Student: What surface does this minibinder cover on the stress-response A/B barrel domain-containing protein from Chryseobacterium?

The target: MKKKKVYFHYLLFWLRKDLSEAEVKEFENFFEGLKKLPYQKNLRYGKPANSSPRAVLDNTFTYNASMEFDSLEELEAYGQLPEHLALVQKYKPFFEKMMVHDTVYN

The starting binder: MPELTPEEAARAAALLRENFPDFARELARRRTRAGKMAVLRKYRRLAKRRLSPEDQQLLAQFFDDNGPAFFGYYI

Predicted starting complex, target first:
Amino acid sequence: MKKKKVYFHYLLFWLRKDLSEAEVKEFENFFEGLKKLPYQKNLRYGKPANSSPRAVLDNTFTYNASMEFDSLEELEAYGQLPEHLALVQKYKPFFEKMMVHDTVYN
Amino acid sequence: MPELTPEEAARAAALLRENFPDFARELARRRTRAGKMAVLRKYRRLAKRRLSPEDQQLLAQFFDDNGPAFFGYYI
Repeated sequence: MKKKKVYFHYLLFWLRKDLSEAEVKEFENFFEGLKKLPYQKNLRYGKPANSSPRAVLDNTFTYNASMEFDSLEELEAYGQLPEHLALVQKYKPFFEKMMVHDTVYN
Repeated sequence: MPELTPEEAARAAALLRENFPDFARELARRRTRAGKMAVLRKYRRLAKRRLSPEDQQLLAQFFDDNGPAFFGYYI
């Protein structure tokens, strides 16, 4: 049996500083919408854990999200799903910065 | 037509899922700009044949609004 690669899609979001607490909470509906889309598995999202400060700790993001894909083709198809694009359009005004890491695990 | 509102974009996305379920996978399989443009032209023609004039217009604007994402600038 061949060892299956896992494609891990890891995102950090910095939301606008002028958002209310209610608006920050509303942003979670972006992730809840993404959970419904095909191809992705095990979508999780959360806020900084606020672990002990360290020089290498980035604790400045507002939300992290992560999910997995069985192939690069499916990760890329997910990114171009019309429903994904529509959700991004709706919630893009909420964040001022984002960062994406795509990693393959053996 | 003006840029779609979020509600209109969601409706366009649902139209694509319901009528053209292979769209995203076909687009993702094309690695060049010319290839992705060919997929977009294909689906514009299919929409003309299969959808109402109102729905065709909605999809056309959705494609215009999301050009960068279709060429690889997505989240």

Tutor: Mostly a helical stretch of the target, running from acidic E73, E74 and E76 past Q80, P82 and L85 to K90. The binder meets it with helices 1, 2 and 4 and its tail. All structures and outcomes here are computed rather than measured, with each substitution's effect inferred from how a structure prediction rates the interface.

Student: What does A9->L/A13->G do in helix 1?

Tutor: Binder A9 rests on target A86, and A13 on target P82 and E83. The pair is computed to be unfavorable. Leucine reaches target L85, A86 and Q89, but glycine makes little contact and may loosen the helix. Either could be responsible.

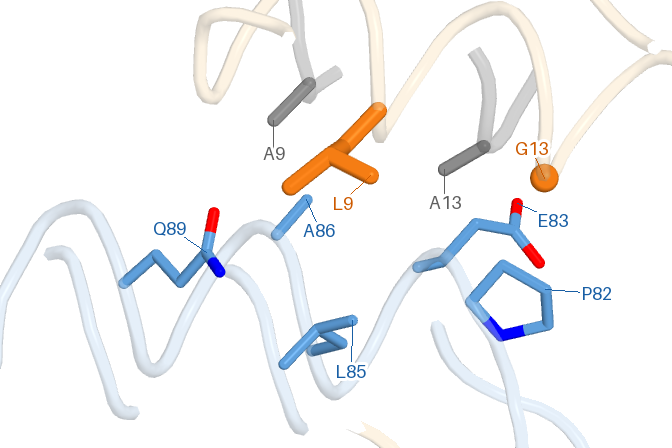
A9->L/A13->G near target P82, E83 and A86, with old side chains gray, new ones orange and target residues blue. Dashes in these pictures mark polar contacts in a single prediction; the text follows the consensus of the predictions, so the two can differ.

Student: And R25->F/L27->Y in helix 2?

Tutor: Binder R25 lies against target Y39 and forms salt bridges with E73 and E74, while L27 touches target Q80. This variant is predicted to be very harmful, with no reliable placement on the target. Losing the charge pairing is one plausible cause.

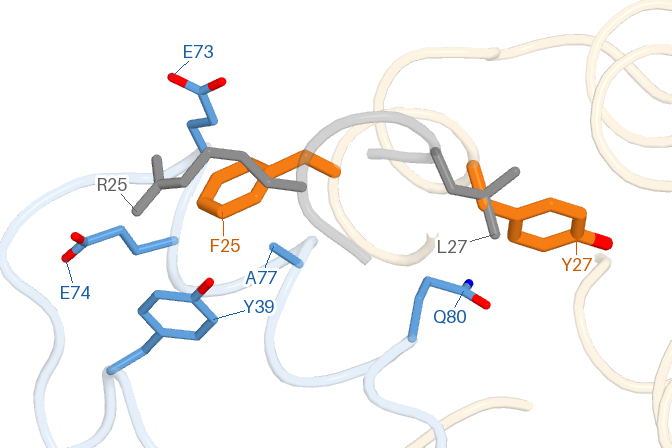
R25->F/L27->Y near target Y39, E73, E74 and Q80.

Student: What about L4->Q/A28->R?

Tutor: Binder L4 makes a backbone hydrogen bond to target Q89, and A28 sits against target E76 and A77. Together the substitutions are computed to be strongly unfavorable, and the docking becomes uncertain. Arginine may not fit alanine's space, though its effect is not isolated.

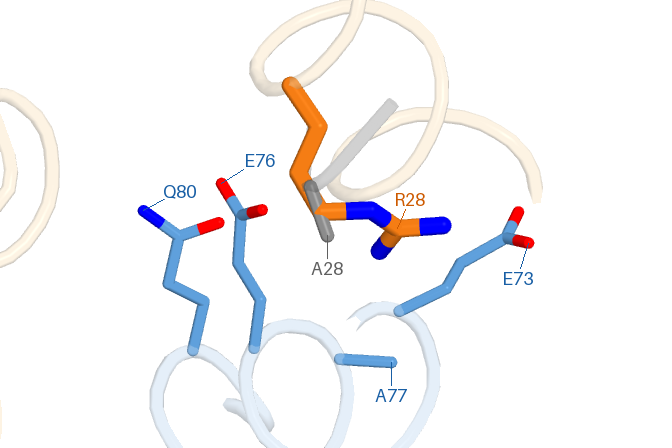
A28->R near target E76 and A77.

Student: What happens with I75->N, at the tail's tip?

Tutor: The isoleucine touches target V88 and M98, with a backbone hydrogen bond to H84. Replacing it is predicted to be harmless, without gain. Asparagine finds no lasting partner, suggesting that those contacts contribute little here.

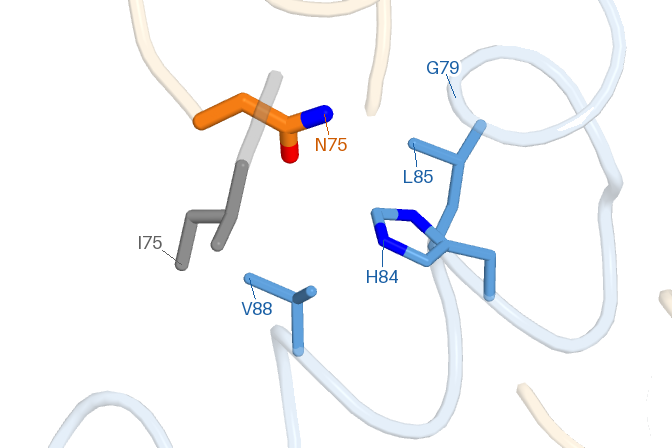
I75->N near target H84 and V88, with the old binder laid onto the new pose.

Student: And A10->F?

Tutor: Binder A10 only grazes target A86. The substitution is computed to be favorable, so this variant becomes the parent sequence, on which further changes are made. The ring covers target A86, L87 and K90, probably burying nonpolar surface beyond alanine's reach.

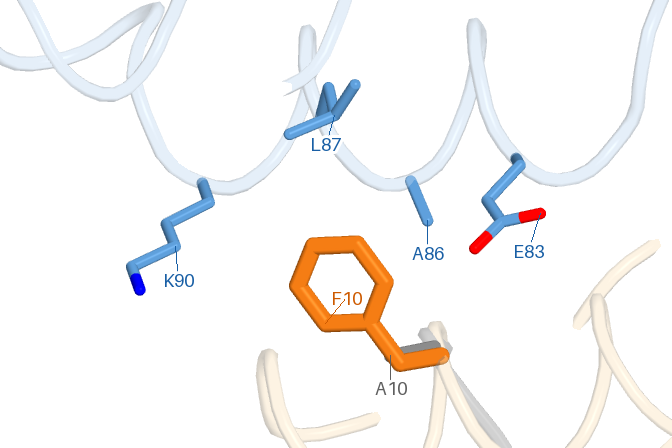
A10->F near target A86, L87 and K90.

Student: How does F62->D fare in helix 4?

Tutor: In the parent sequence, F62 leans on target P82 and L85. Aspartate is predicted to be harmful. It holds no steady contact, and several contacts near the binder's N-terminus disappear. A short, charged group likely suits this nonpolar patch poorly.

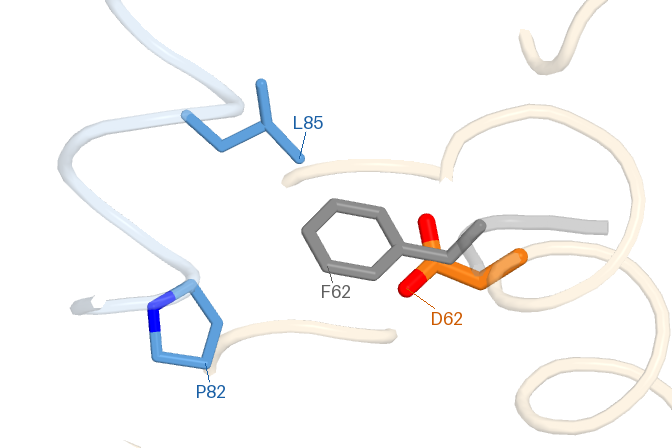
F62->D near target P82 and L85.

Student: What about F10->H/L16->R?

Tutor: Binder F10 covers target A86, L87 and K90, and L16 meets target P82. The combination is computed to be highly unfavorable, leaving no dependable pose. Both substitutions put polar groups into nonpolar contacts, so either might be the cause.

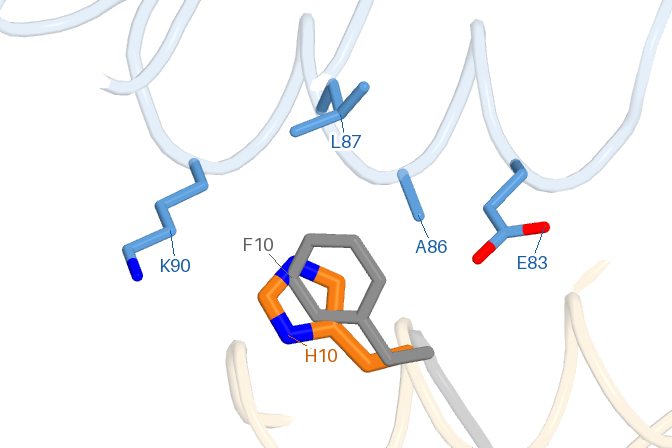
F10->H near target A86, L87 and K90, with the variant laid onto the earlier pose.

Student: And R17->V?

Tutor: Binder R17 forms a salt bridge with target E83. The change is predicted to be neutral and is not kept. Valine settles against target P82, so either the bridge is dispensable or this packing offsets its loss.

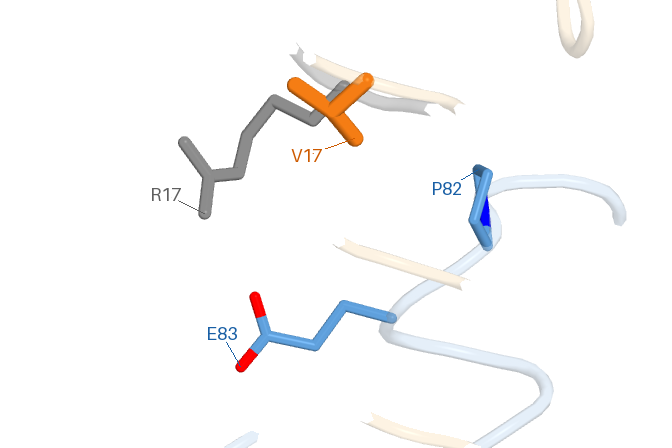
R17->V near target P82 and E83.

Student: What comes of F23->L/I75->F?

Tutor: Binder F23 touches target P82, while I75 meets target H84, V88 and M98. The pair is predicted to be helpful, and both enter the parent sequence. L23 has no stable target contact. F75 keeps the backbone bond to target H84 and nestles among L11, F13, F30, V88, F95 and M98. Filling that hydrophobic pocket may help, but this variant cannot apportion the credit.

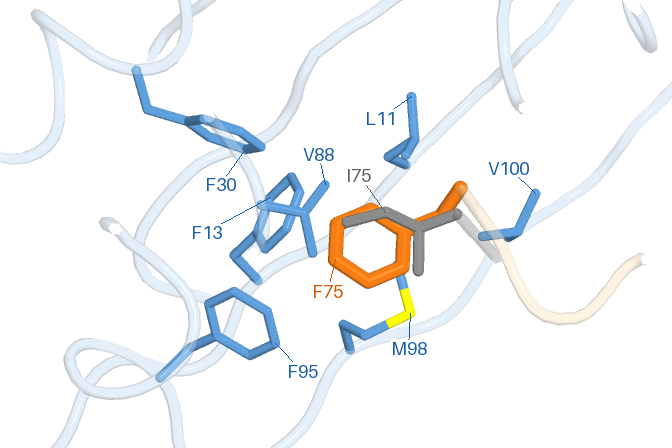
I75->F among target L11, F13, F30, V88, F95 and M98.

Student: What does A9->E do?

Tutor: Binder A9 still rests on target A86. Glutamate there is computed to be very unfavorable. It merely brushes target A86 and Q89, and may be paying to hold a charge at the interface without a partner.

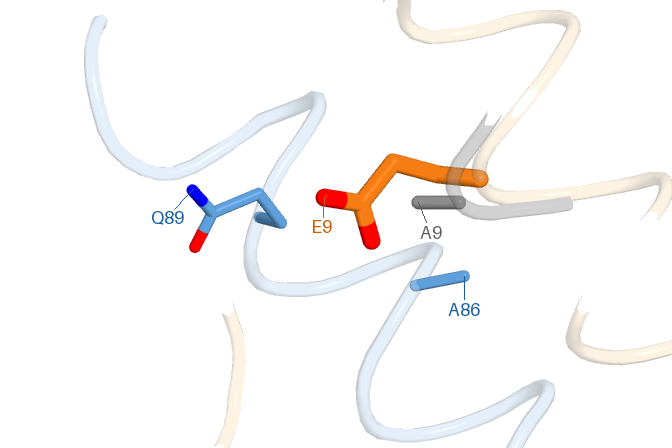
A9->E near target A86 and Q89.

Student: And A13->W?

Tutor: This alanine lies against target P82 and E83. Tryptophan is predicted to be severely harmful. No trustworthy complex emerges, probably because the helices approach too closely to admit so large a ring.

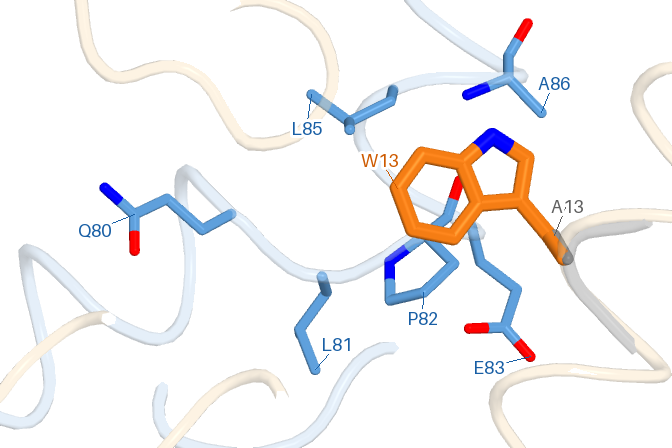
A13->W near target P82 and E83, with the variant laid onto the earlier pose.

Student: How about R29->E?

Tutor: Binder R29 packs against target E73 and pairs with its charge. The reversal is computed to be strongly unfavorable, and the binder's position becomes unclear. Repulsion from the target's acidic patch is the likely reason.

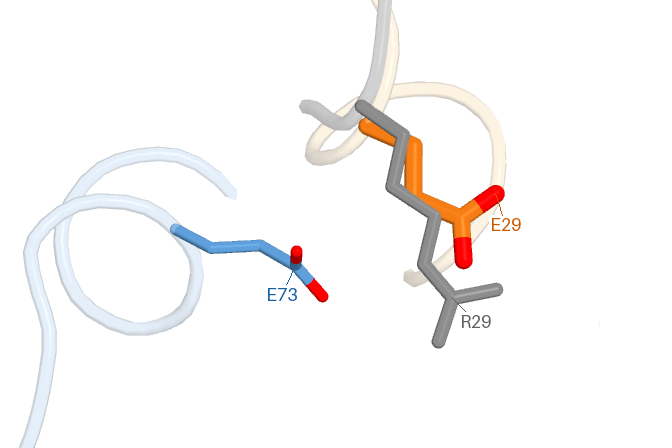
R29->E near target E73, with the variant laid onto the earlier pose.

Student: What if F75->I restores the original tail?

Tutor: Binder F75 occupies the pocket around target F13, F30 and F95. Reverting is predicted to be harmless, though the parent sequence keeps phenylalanine. Isoleucine touches target V88, K92, F95 and M98. The ring therefore seems unnecessary, and F23->L may have contributed to the earlier gain in a way its contacts do not explain.

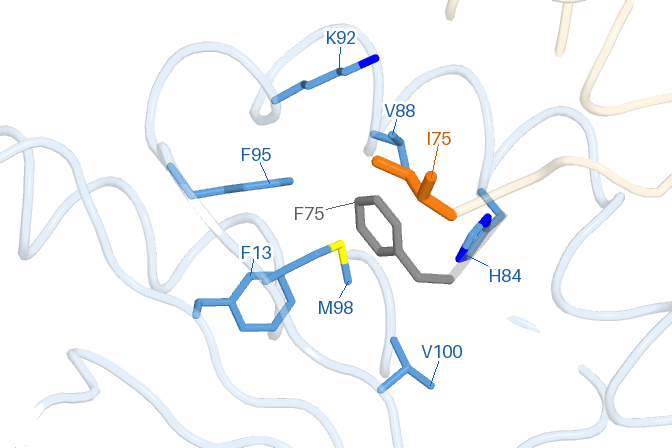
F75->I near target V88, K92, F95 and M98.

Student: And F10->M/D65->H?

Tutor: Binder F10 spans target A86, L87 and K90, whereas D65 hardly reaches target Q89. This variant is computed to be very unfavorable. Methionine retains target A86 and L87 but loses K90, histidine meets Q89, and the tail's backbone bond to H84 goes. Losing the broad ring may matter, but so may adding histidine.

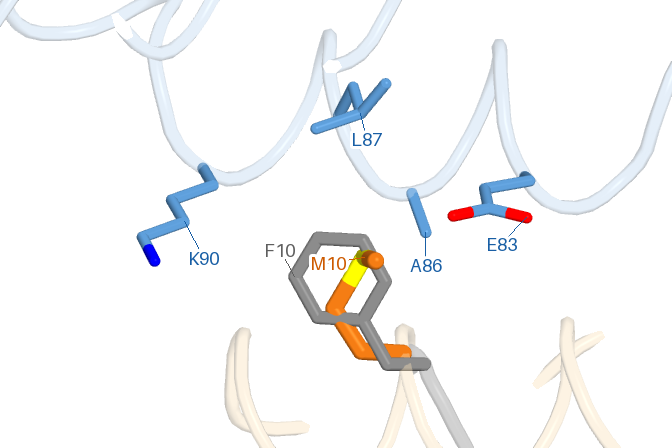
F10->M near target A86, L87 and K90.

Student: What about F70->I in helix 4?

Tutor: Binder F70 sits on target L85. Isoleucine is predicted to be helpful and joins the parent sequence. It keeps that contact and makes a backbone hydrogen bond to target Q80. Binder R25 and N66 also gain hydrogen bonds, to target Y39 and Q89 respectively. Perhaps the smaller side chain lets the binder seat more closely.

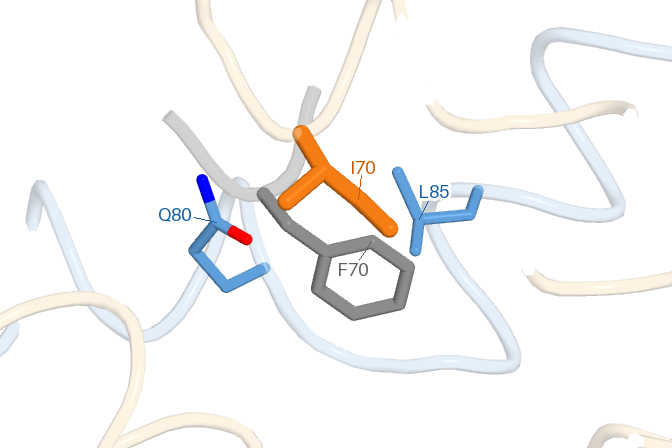
F70->I near target Q80 and L85.

Student: How does R25->E/Y74->L fare?

Tutor: Binder R25 engages target Y39, E73 and E74, and Y74 now packs against and hydrogen bonds to target K92. The pair is predicted to be very harmful. Glutamate only skims target Y39 and A77, while leucine shifts to G79. Trading salt bridges for like charges is a likely cause, though not separated from the tail change.

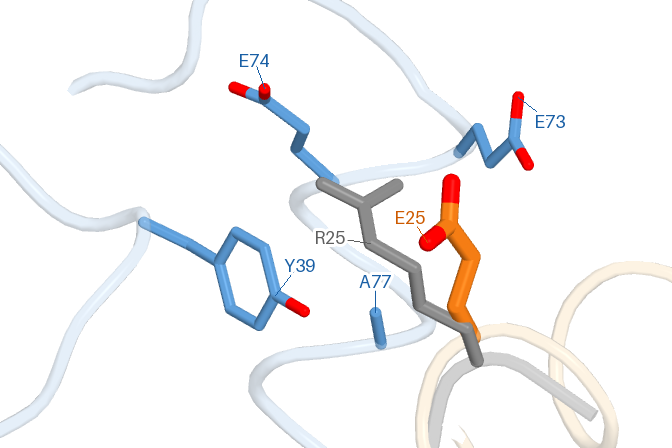
R25->E near target Y39, E73 and E74.

Student: And F10->W/Y74->Q?

Tutor: Binder F10 covers target A86, L87 and K90, and Y74 holds target K92. The result is computed to be neutral, so the parent sequence stays. Tryptophan lies on target E83 and L87, and glutamine scarcely meets K92. Another large aromatic seems acceptable at position 10, and the tyrosine looks dispensable, which points toward R25->E in the previous variant.

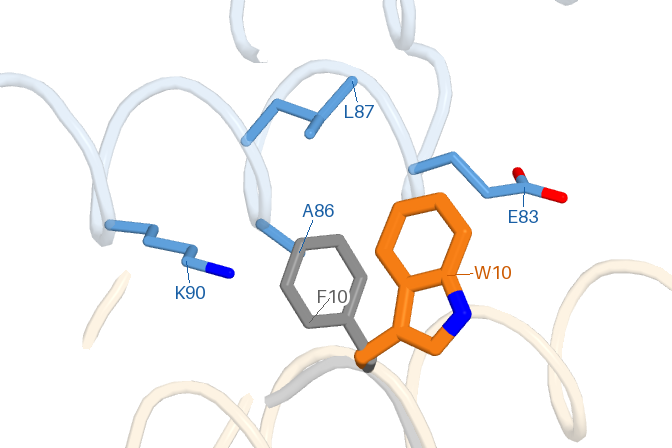
F10->W near target E83 and L87.

Student: What does L4->F do?

Tutor: Binder L4 has its backbone hydrogen bond to target Q89. Phenylalanine is computed to be highly unfavorable, yet that bond survives. Binder F62 loses its packing with target A86, and Y74 with target K92, but these shifts do not clearly explain so large an effect.

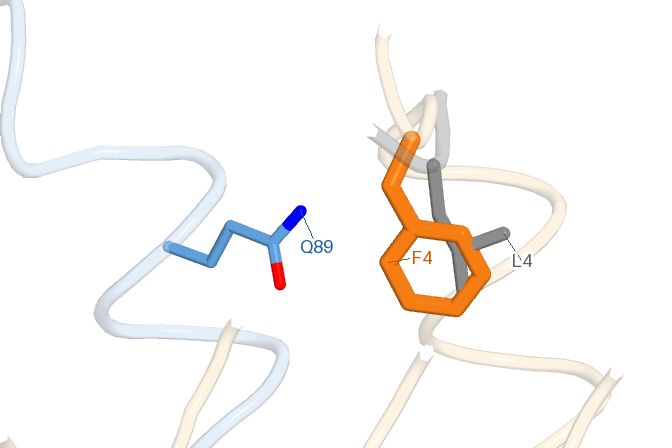
L4->F near target Q89.

Student: And L27->A?

Tutor: Binder L27 rests against target Q80. Shortening it is predicted to be harmful. Alanine still touches Q80, so the cost may lie in burying less surface or giving helix 2 less support.

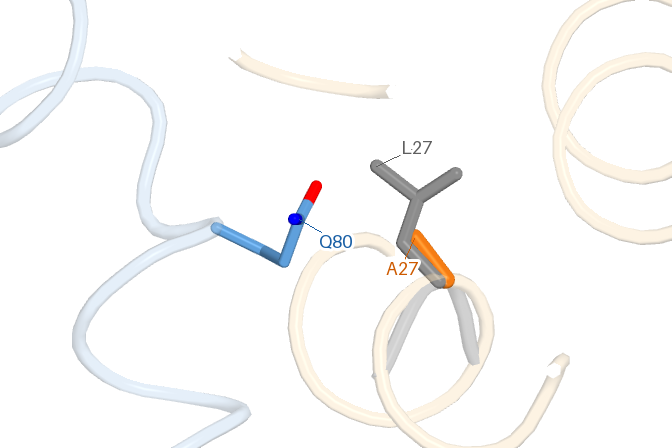
L27->A near target Q80.

Student: Which design comes out best overall?

Tutor: The one carrying A10->F/F23->L/F70->I/I75->F. It is computed to be far more favorable than the start, with a confidently predicted interface.

Its sequence: MPELTPEEAFRAAALLRENFPDLARELARRRTRAGKMAVLRKYRRLAKRRLSPEDQQLLAQFFDDNGPAIFGYYF

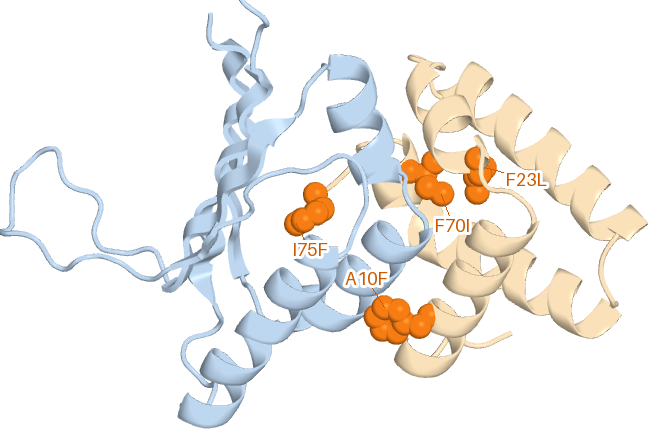
The final complex, with the target pale blue, the binder pale orange and side chains that differ from the start as orange spheres.

Student: So what does this target want from a binder?

Tutor: The predictions favor nonpolar cover along the target helix from P82 to K90. On the binder, that means a large aromatic at 10, phenylalanine at 62 and isoleucine rather than phenylalanine at 70, with small alanines at 9 and 13. They also favor arginines at binder 25 and 29, facing the acidic patch at target E73 and E74, and leucines at binder 4 and 27. Keeping binder L16 and A28 looks prudent, although that evidence comes only from paired substitutions.

Binder positions 17, 74 and 75 appear more forgiving, and with leucine at 23, either phenylalanine or isoleucine serves at the tip. The predictions argue against acidic residues facing the target's glutamates, charges on its nonpolar patch, and bulk where the helices lie close together.